Mutations in a minibinder against a mycobacterial short-chain alcohol dehydrogenase

The target is a short-chain alcohol dehydrogenase from Mycobacteriaceae, with the sequence: MTARSLSGKRVVVVGASAGIGKAFAIRAGKEGAQLVVAARRTDKLDEVIAAVGSGTPVVTDVRRPEDCARVAAAARKHLGEVDLLVISTGYAPLKKLGDTDTHDWRDVFETNVVGVHETIRAHLPILTPSAIVAAMSSDSVRNPHSALGAYSSSKAALERCLVSWRLENPGYRFCCVEVSGTVPTDFTSAFDPDVLGEAATEWMSRGLVQASRMTPEDVADVLAGIFSSVVDFPEVGLESLVVKSPSGPLRP

The starting design is a 67-residue minibinder: MLSIYDEILKKFDEAGAPIEKANLDTEEDKEKAYKELAEIGKKLGITQGQVDLVVQVFYLKNKKENS

The predicted pose of the binder on its target:
């Protein structure tokens, strides 16, 4: 019996340069998907294309609406239509709310909420019937972490936004994918180490740190399996996934 | 009071494997260090997730000091 795959599916991955987005793009491409991959850094996109052996890279910053339009234009040109859109972009300043200024708030919301929204809006005209649009959220929405308040607020807003997209567009399938941390990760790479040390202490003391961590590759493998199954059953809705380490904190 | 972070550092020091001495020079070195420290941590009752987070803090401190 042949396992299901993304072979022949037309897939766009935004945020494809690191973490789960990179791992998913590589997995989907190796399964035979036709790819458009988008991220801010050319060299990281080139790594993805080299690992897969095919696909179209698009340098993009989702905070710029013209870049979101450019990704969709490349998808139309190279794929025609899109079966699966995966959006794994995200930005987090590591600051307690008292230190989170207006610029921090605007950057977080422009990336995590508005940028995702504009990406969806730009692709809407080229989605196949019953296409899947998956956007990555975070376990921190339901398991609050000190110093991630603006980030988790933005992901909560994203989750609510996806509900409205689904309500208004019943011909497509909008999926919120809540994940916990993976190792290795670039998520912490820009954090101030003194602030991270203090936050890590608080996270550990509150039982928020998973005892064992998932890899981006394992998460991508699971997501590819789920999406390859769901694409074949257009009447089956996939509204939400929670993909987290079984060693993580219990939900309240 | 000694934080959980400081307790972890102390336990690794006492085990002869101080985290701040980990070799993080290349991606291959980082992967080896994470695996070795996670195995030592397991014997000390320190989880892989805790080890990874503490190592990330030290990695970033080294980048900050070298920039």
């Amino acid at each position: 019996m042949t396992a299901r795959s993304l072979s022949g599916k037309r897939v766009v991955v935004v945020g494809a340069s690191a973490g789960i987005g990179k791992a998913f793009a590589i997995r989907a491409g190796k399964e035979g998907a036709q790819l458009v991959v988008a991220a801010r850094r050319t060299d990281k996109l080139d790594e993805v294309i080299a690992a897969v052996g095919s696909g179209t890279p698009v340098v993009t910053d989702v905070r710029r609406p013209e870049d979101c339009a450019r990704v969709a234009a490349a998808a139309r040109k190279h794929l025609g239509e899109v079966d699966l859109l995966v959006i794994s972009t995200g930005y987090a300043p590591l600051k307690k709310l008292g230190d989170t200024d207006t610029h921090d708030w605007r950057d977080v919301f422009e990336t995590n909420v508005v940028g995702v929204h504009e990406t969806i809006r730009a692709h809407l005209p080229i989605l196949t019937p019953s296409a899947i649009v998956a956007a990555m959220s975070s376990d921190s929405v339901r398991n609050p972490h000190s110093a991630l308040g603006a980030y988790s607020s933005s992901k909560a807003a994203l989750e609510r936004c996806l509900v409205s997209w689904r309500l208004e567009n019943p011909g497509y399938r909008f999926c919120c994918v809540e994940v916990s941390g993976t190792v290795p990760t670039d998520f912490t790479s820009a954090f101030d180490p003194d602030v991270l040390g203090e936050a890590a202490t608080e996270w550990m003391s509150r039982g928020l740190v998973q005892a064992s961590r998932m890899t981006p590759e394992d998460v991508a493998d699971v997501l590819a399996g789920i999406f390859s199954s769901v694409v074949d059953f257009p009447e089956v809705g996939l509204e939400s996934l929670v993909v987290k380490s079984p060693s993580g904190p219990l939900r309240p | 009071m000694l934080s959980i972070y400081d307790e972890i550092l102390k336990k690794f020091d006492e085990a002869g494997a101080p985290i701040e001495k980990a070799n993080l020079d290349t991606e291959e070195d980082k992967e080896k260090a994470y695996k070795e420290l996670a195995e030592i941590g397991k014997k000390l009752g320190i989880t892989q997730g805790q080890v990874d987070l503490v190592v990330q803090v030290f990695y970033l401190k080294n980048k900050k000091e070298n920039s």

Every structure here is predicted, and each verdict on binding is computed from the modelled interface rather than measured.

The first candidate, Q56->L, is predicted to leave binding essentially unchanged. In the binder's third helix, Q56 makes a hydrogen bond to target T188, whereas leucine rests against both T188 and L196. Binder Q48 also reaches target R213, while binder D52 loses target V183. These exchanges appear to cancel, and the starting design remains the running best.

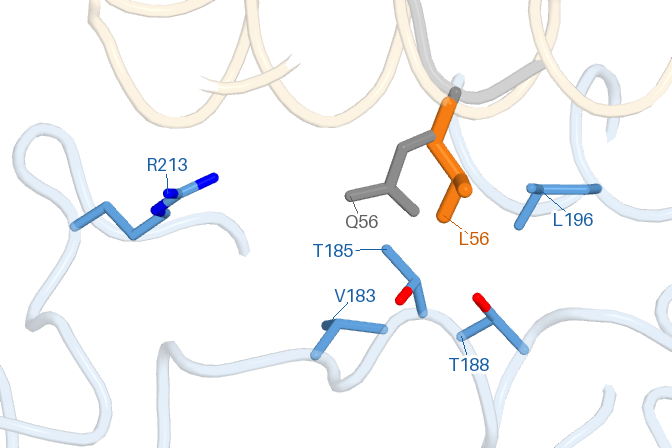
Q56->L near target T188 and L196, with the old side chain in gray, the new one in orange and target residues in blue. These views use one predicted model apiece and draw its polar contacts as dashes; the discussion ignores those that don't recur across predictions.

The combination I8->M/V54->T/Q56->Y is predicted to impair binding. In the running best, I8 in the first helix lies against target M204, V54 only grazes that methionine, and Q56 bonds to T188. The candidate cannot be placed reliably on the target. Altered packing around M204 or the bulk of tyrosine could be responsible, but the effects cannot be separated.

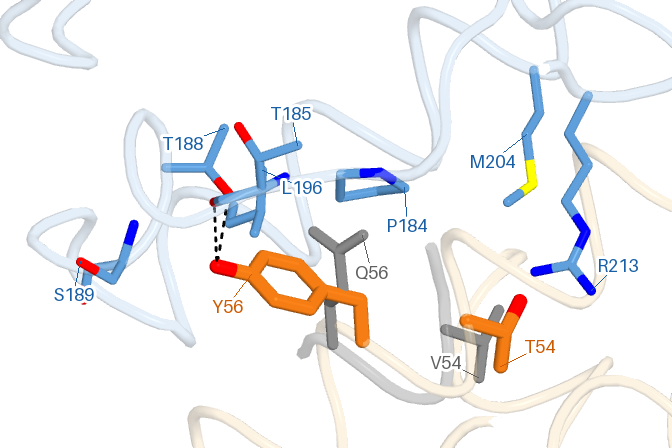
Q56->Y and V54->T, with target residues including T188, L196 and M204.

With Q50->L, binding is predicted to diminish sharply. Q50, near the start of the third helix, contacts target M204, and its replacement leaves no dependable model of the complex. Although leucine might seem a natural partner for methionine, this position may need the polar tip or unbranched stem of glutamine.

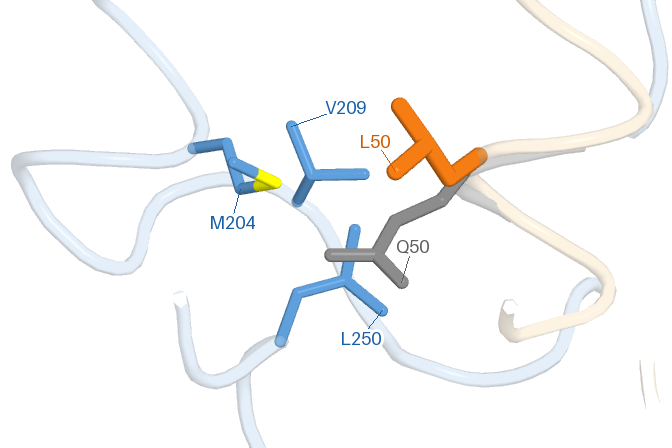
Q50->L beside target M204, V209 and L250.

K61->Y/K63->T/K64->I is predicted to impair binding severely. Toward the end of the third helix, K61 and K64 touch target P193, K64 forms salt bridges with target D192 and D194, and K63 brushes target S189. No convincing complex emerges for the candidate. Removing three positive charges near an acidic patch may be costly, though no single lysine can be blamed.

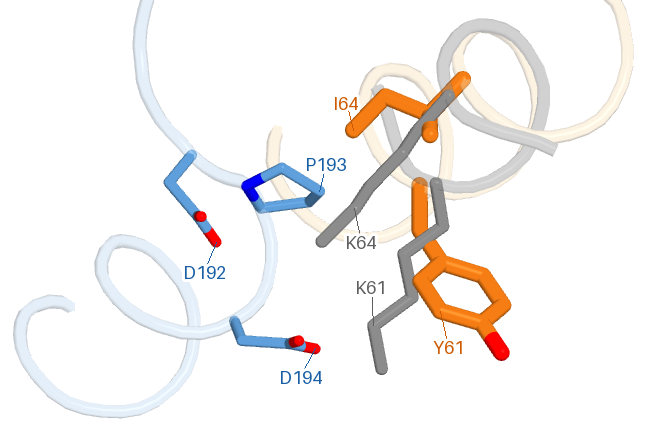
K64->I and K61->Y laid onto the earlier design's pose, near target D192, P193 and D194.

The candidate K30->M/Y34->F/Q56->L is predicted to improve binding. In the second helix, position 30 has no lasting contact as either residue, but F34 meets target R213, which Y34 did not steadily reach. Binder E31 gains a salt bridge to that arginine, and binder Q48 also touches it. L56 again lies against T188 and L196, while K64 loses both salt bridges. Since Q56->L alone was neutral, the gain probably involves one or both of the other mutations, plausibly through fuller engagement of R213. All three are carried forward in the new running best.

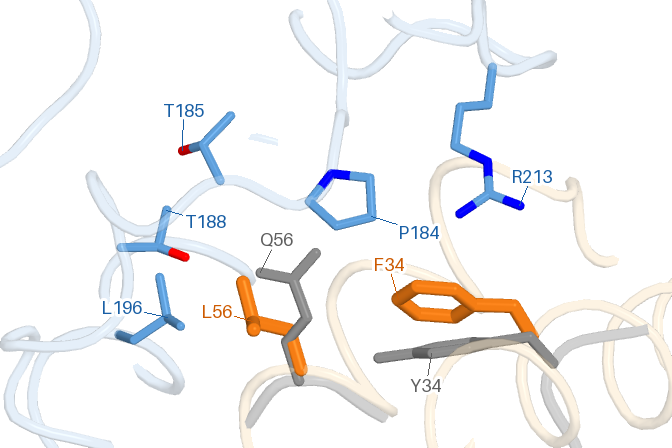
Q56->L and Y34->F, with target residues including T188, L196 and R213.

On that background, Q48->E is predicted to boost binding. At the start of the third helix, both residues make a backbone-to-backbone hydrogen bond with target A211, touch S212 and bond to the backbone of R213. Glutamate gives up the additional packing against R213, and target M204 gains binder L53 while losing binder Y5. These contacts do not clearly explain the gain. A negative charge may suit the neighborhood of the arginine, although no new salt bridge appears, and glutamate generally stabilizes the first turn of a helix. E48 joins the running best.

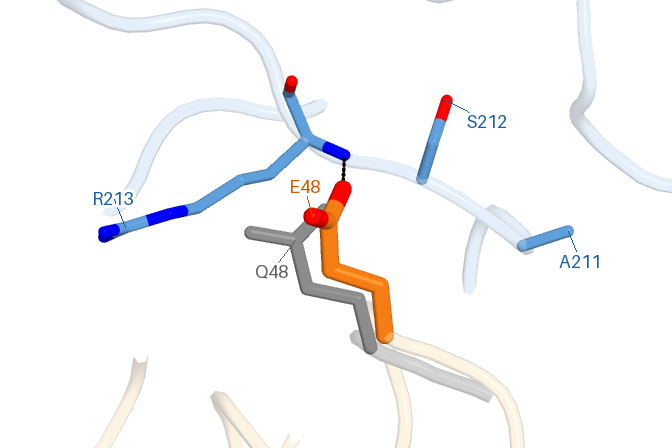
Q48->E beside target A211, S212 and R213.

Binding is predicted to improve with Y5->F/N62->V. In the first helix, Y5 sits against target T201, whereas F5 lies against M204, which in turn loses binder L53. Position 62, in the third helix, has no persistent target contact before or after. A ring without a hydroxyl may suit the nonpolar methionine, but a contribution from valine cannot be excluded. Both mutations are kept in the running best.

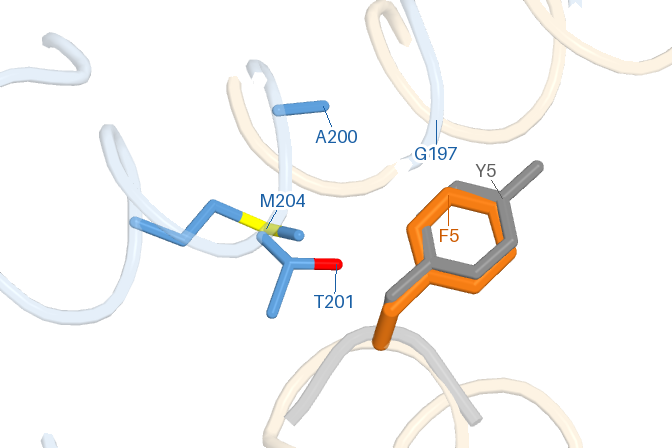
Y5->F among target G197, A200, T201 and M204.

Q50->I is predicted to diminish binding. Isoleucine preserves the glutamine's contact with target M204 and adds one with V209, so a larger hydrophobic contact is not enough. As with leucine, the loss of the polar amide may matter, and the running best keeps Q50.

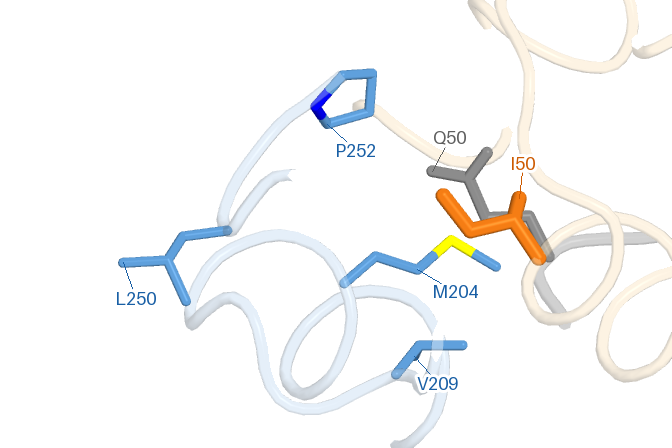
Q50->I near target M204, V209, L250 and P252.

For E7->P, the prediction is greatly impaired binding. E7 makes no regular contact with the target, yet the candidate has no reliable bound arrangement. Proline lacks the backbone amide hydrogen that a helix needs, so it probably distorts the first helix, which presents I4, F5 and I8 to target M204.

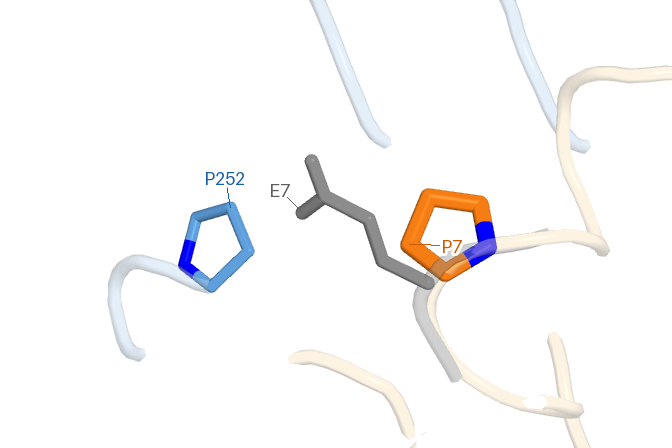
E7->P laid onto the earlier design's pose, with target P252.

The mutation I46->N is predicted to diminish binding markedly. Neither residue holds a steady contact from this position in the loop before the third helix. Nevertheless, the binder shifts on the target, and its E48 loses target S212. Isoleucine may anchor the loop within the binder's own hydrophobic core, a role that polar asparagine would fill poorly.

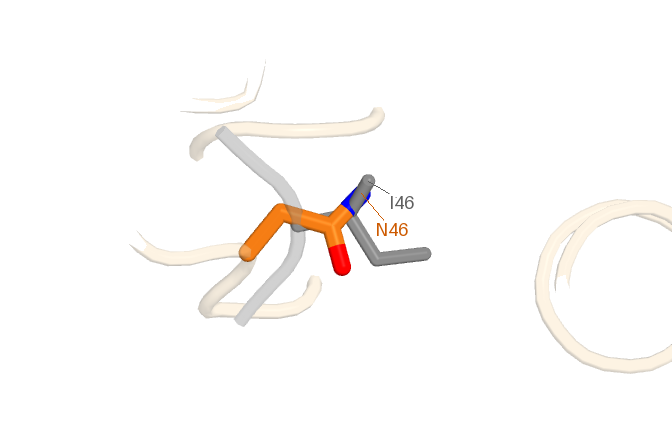
I46->N, with the old binder laid onto the new pose and no target residue close enough to be drawn.

Together, G49->E/L60->S are predicted to impair binding heavily. Both positions are in the third helix, where G49 makes a backbone hydrogen bond with target A211 and L60 nestles against target S189, F191 and P193. The modelled complex becomes unreliable. Glutamate may crowd a close backbone approach, and serine would give up much of leucine's nonpolar surface. Either could account for the result.

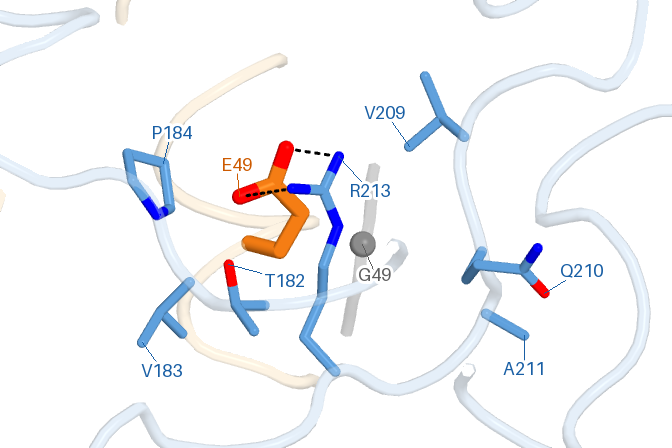
G49->E, with target residues including V209, Q210, A211 and R213.

Q50->M is predicted to impair binding. Methionine retains the contact with target M204 and reaches R251, but binder E27, in the second helix, loses its hydrogen bond and packing with target T185. Leucine, isoleucine and methionine all fare worse than glutamine here. Because methionine is unbranched, branching alone cannot be the problem, and a preference for the polar amide is the simpler inference.

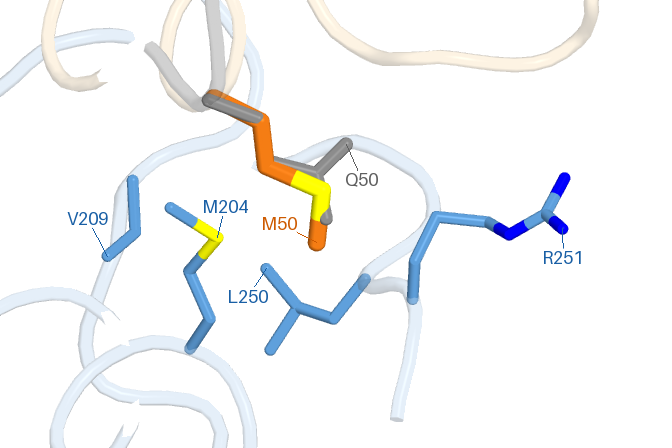
Q50->M near target M204, V209, L250 and R251.

A steep drop in binding is predicted for E7->L/E48->D/K61->G. E7 has no stable target partner, E48 holds the target's A211 to R213 stretch, and K61 touches P193. The candidate finds no trustworthy placement. Aspartate keeps the charge but shortens the reach, while glycine removes a contacting side chain and tends to loosen helices. Their shares of the loss, and that of leucine, are unresolved.

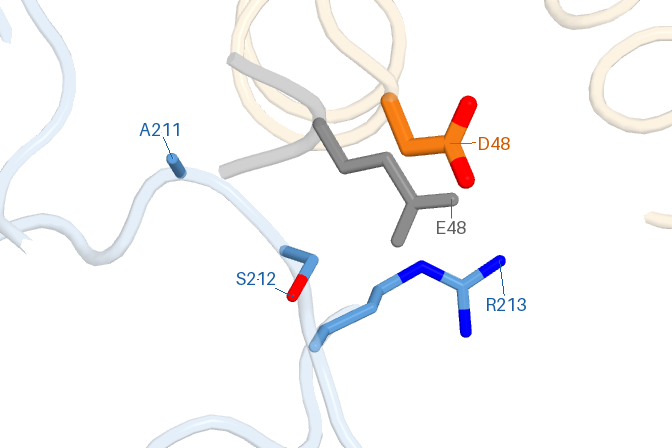
E48->D beside target A211, S212 and R213.

F5->S/I8->M/T47->V is predicted to diminish binding substantially. In the running best, F5 and I8 both meet target M204, while T47, in the loop, touches target A211 and L250. The candidate yields no credible complex. Serine removes an aromatic surface, and valine lacks the hydroxyl with which threonine might cap the third helix. I8->M has appeared in two unfavorable combinations, but never alone, so its own effect is unknown.

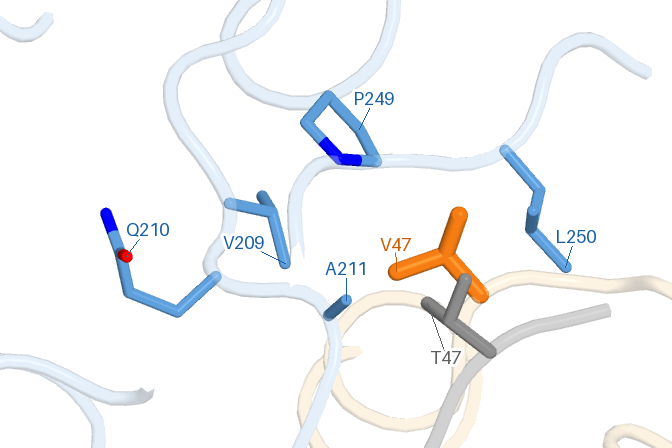
T47->V laid onto the earlier design's pose, with target residues including A211 and L250.

The candidate I4->E/T47->K/Q50->D is predicted to impair binding strongly. In the first helix, E4 keeps the contact that I4 made with target M204 but loses S205. K47 retains target A211 but loses L250, and D50 still touches M204. Elsewhere, binder E27 trades its packing against T185 for a salt bridge with target K44, E48 replaces E31 as a salt-bridge partner of R213, and L53 replaces F5 at M204. The new salt bridges do not compensate, perhaps because two carboxylates now adjoin a nonpolar methionine.

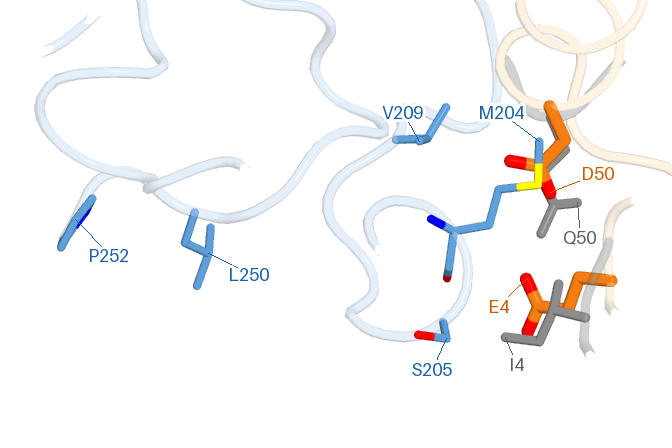
I4->E and Q50->D, with target residues including M204, S205 and V209.

The best design overall carries Y5->F/K30->M/Y34->F/Q48->E/Q56->L/N62->V. It is predicted to bind far better than the starting design, and its interface is modelled with confidence. Its sequence is: MLSIFDEILKKFDEAGAPIEKANLDTEEDMEKAFKELAEIGKKLGITEGQVDLVVLVFYLKVKKENS

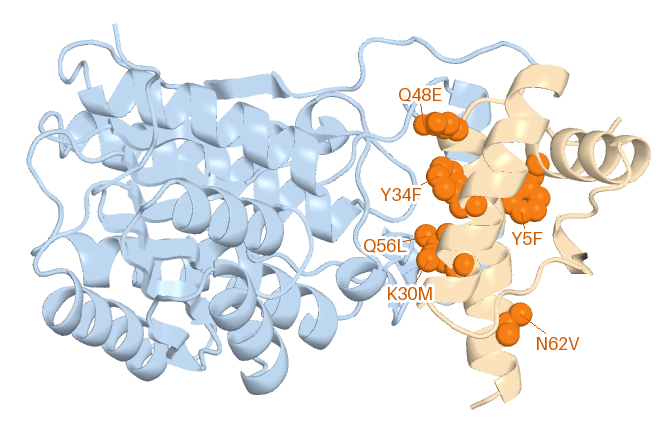
The whole final complex, with the target in pale blue, the binder in pale orange and side chains that differ from the start as orange spheres.

Against this target, the predictions favor a largely hydrophobic face with well-placed polar groups. Binder I4, F5 and I8 gather around target M204. Along the third helix, L53 meets target A200 and W203, V57 meets L196 and G197, and L60 meets S189, F191 and P193. Position 56, by target T188, accepts leucine or glutamine. K61 and K64 flank target P193, although salt bridges from K64 appear dispensable. Position 50 favors glutamine despite its nonpolar neighbor M204.

Around target A211 to R213, the favored arrangement is threonine at binder position 47, glutamate at 48 and glycine at 49, with the latter two making backbone hydrogen bonds. Target R213 is met by the aromatic F34 and the acidic E31 and D52, while binder E27 bonds to target T185. The predictions argue against hydrophobic replacements at position 50, proline at 7 and asparagine at 46, the last two showing that residues without target contacts still matter. Less certainly, since these mutations come only in combinations, they also disfavor acidic groups beside M204, a large side chain at 49, small polar residues at 5 or 60, and stripping the lysines from the end of the third helix.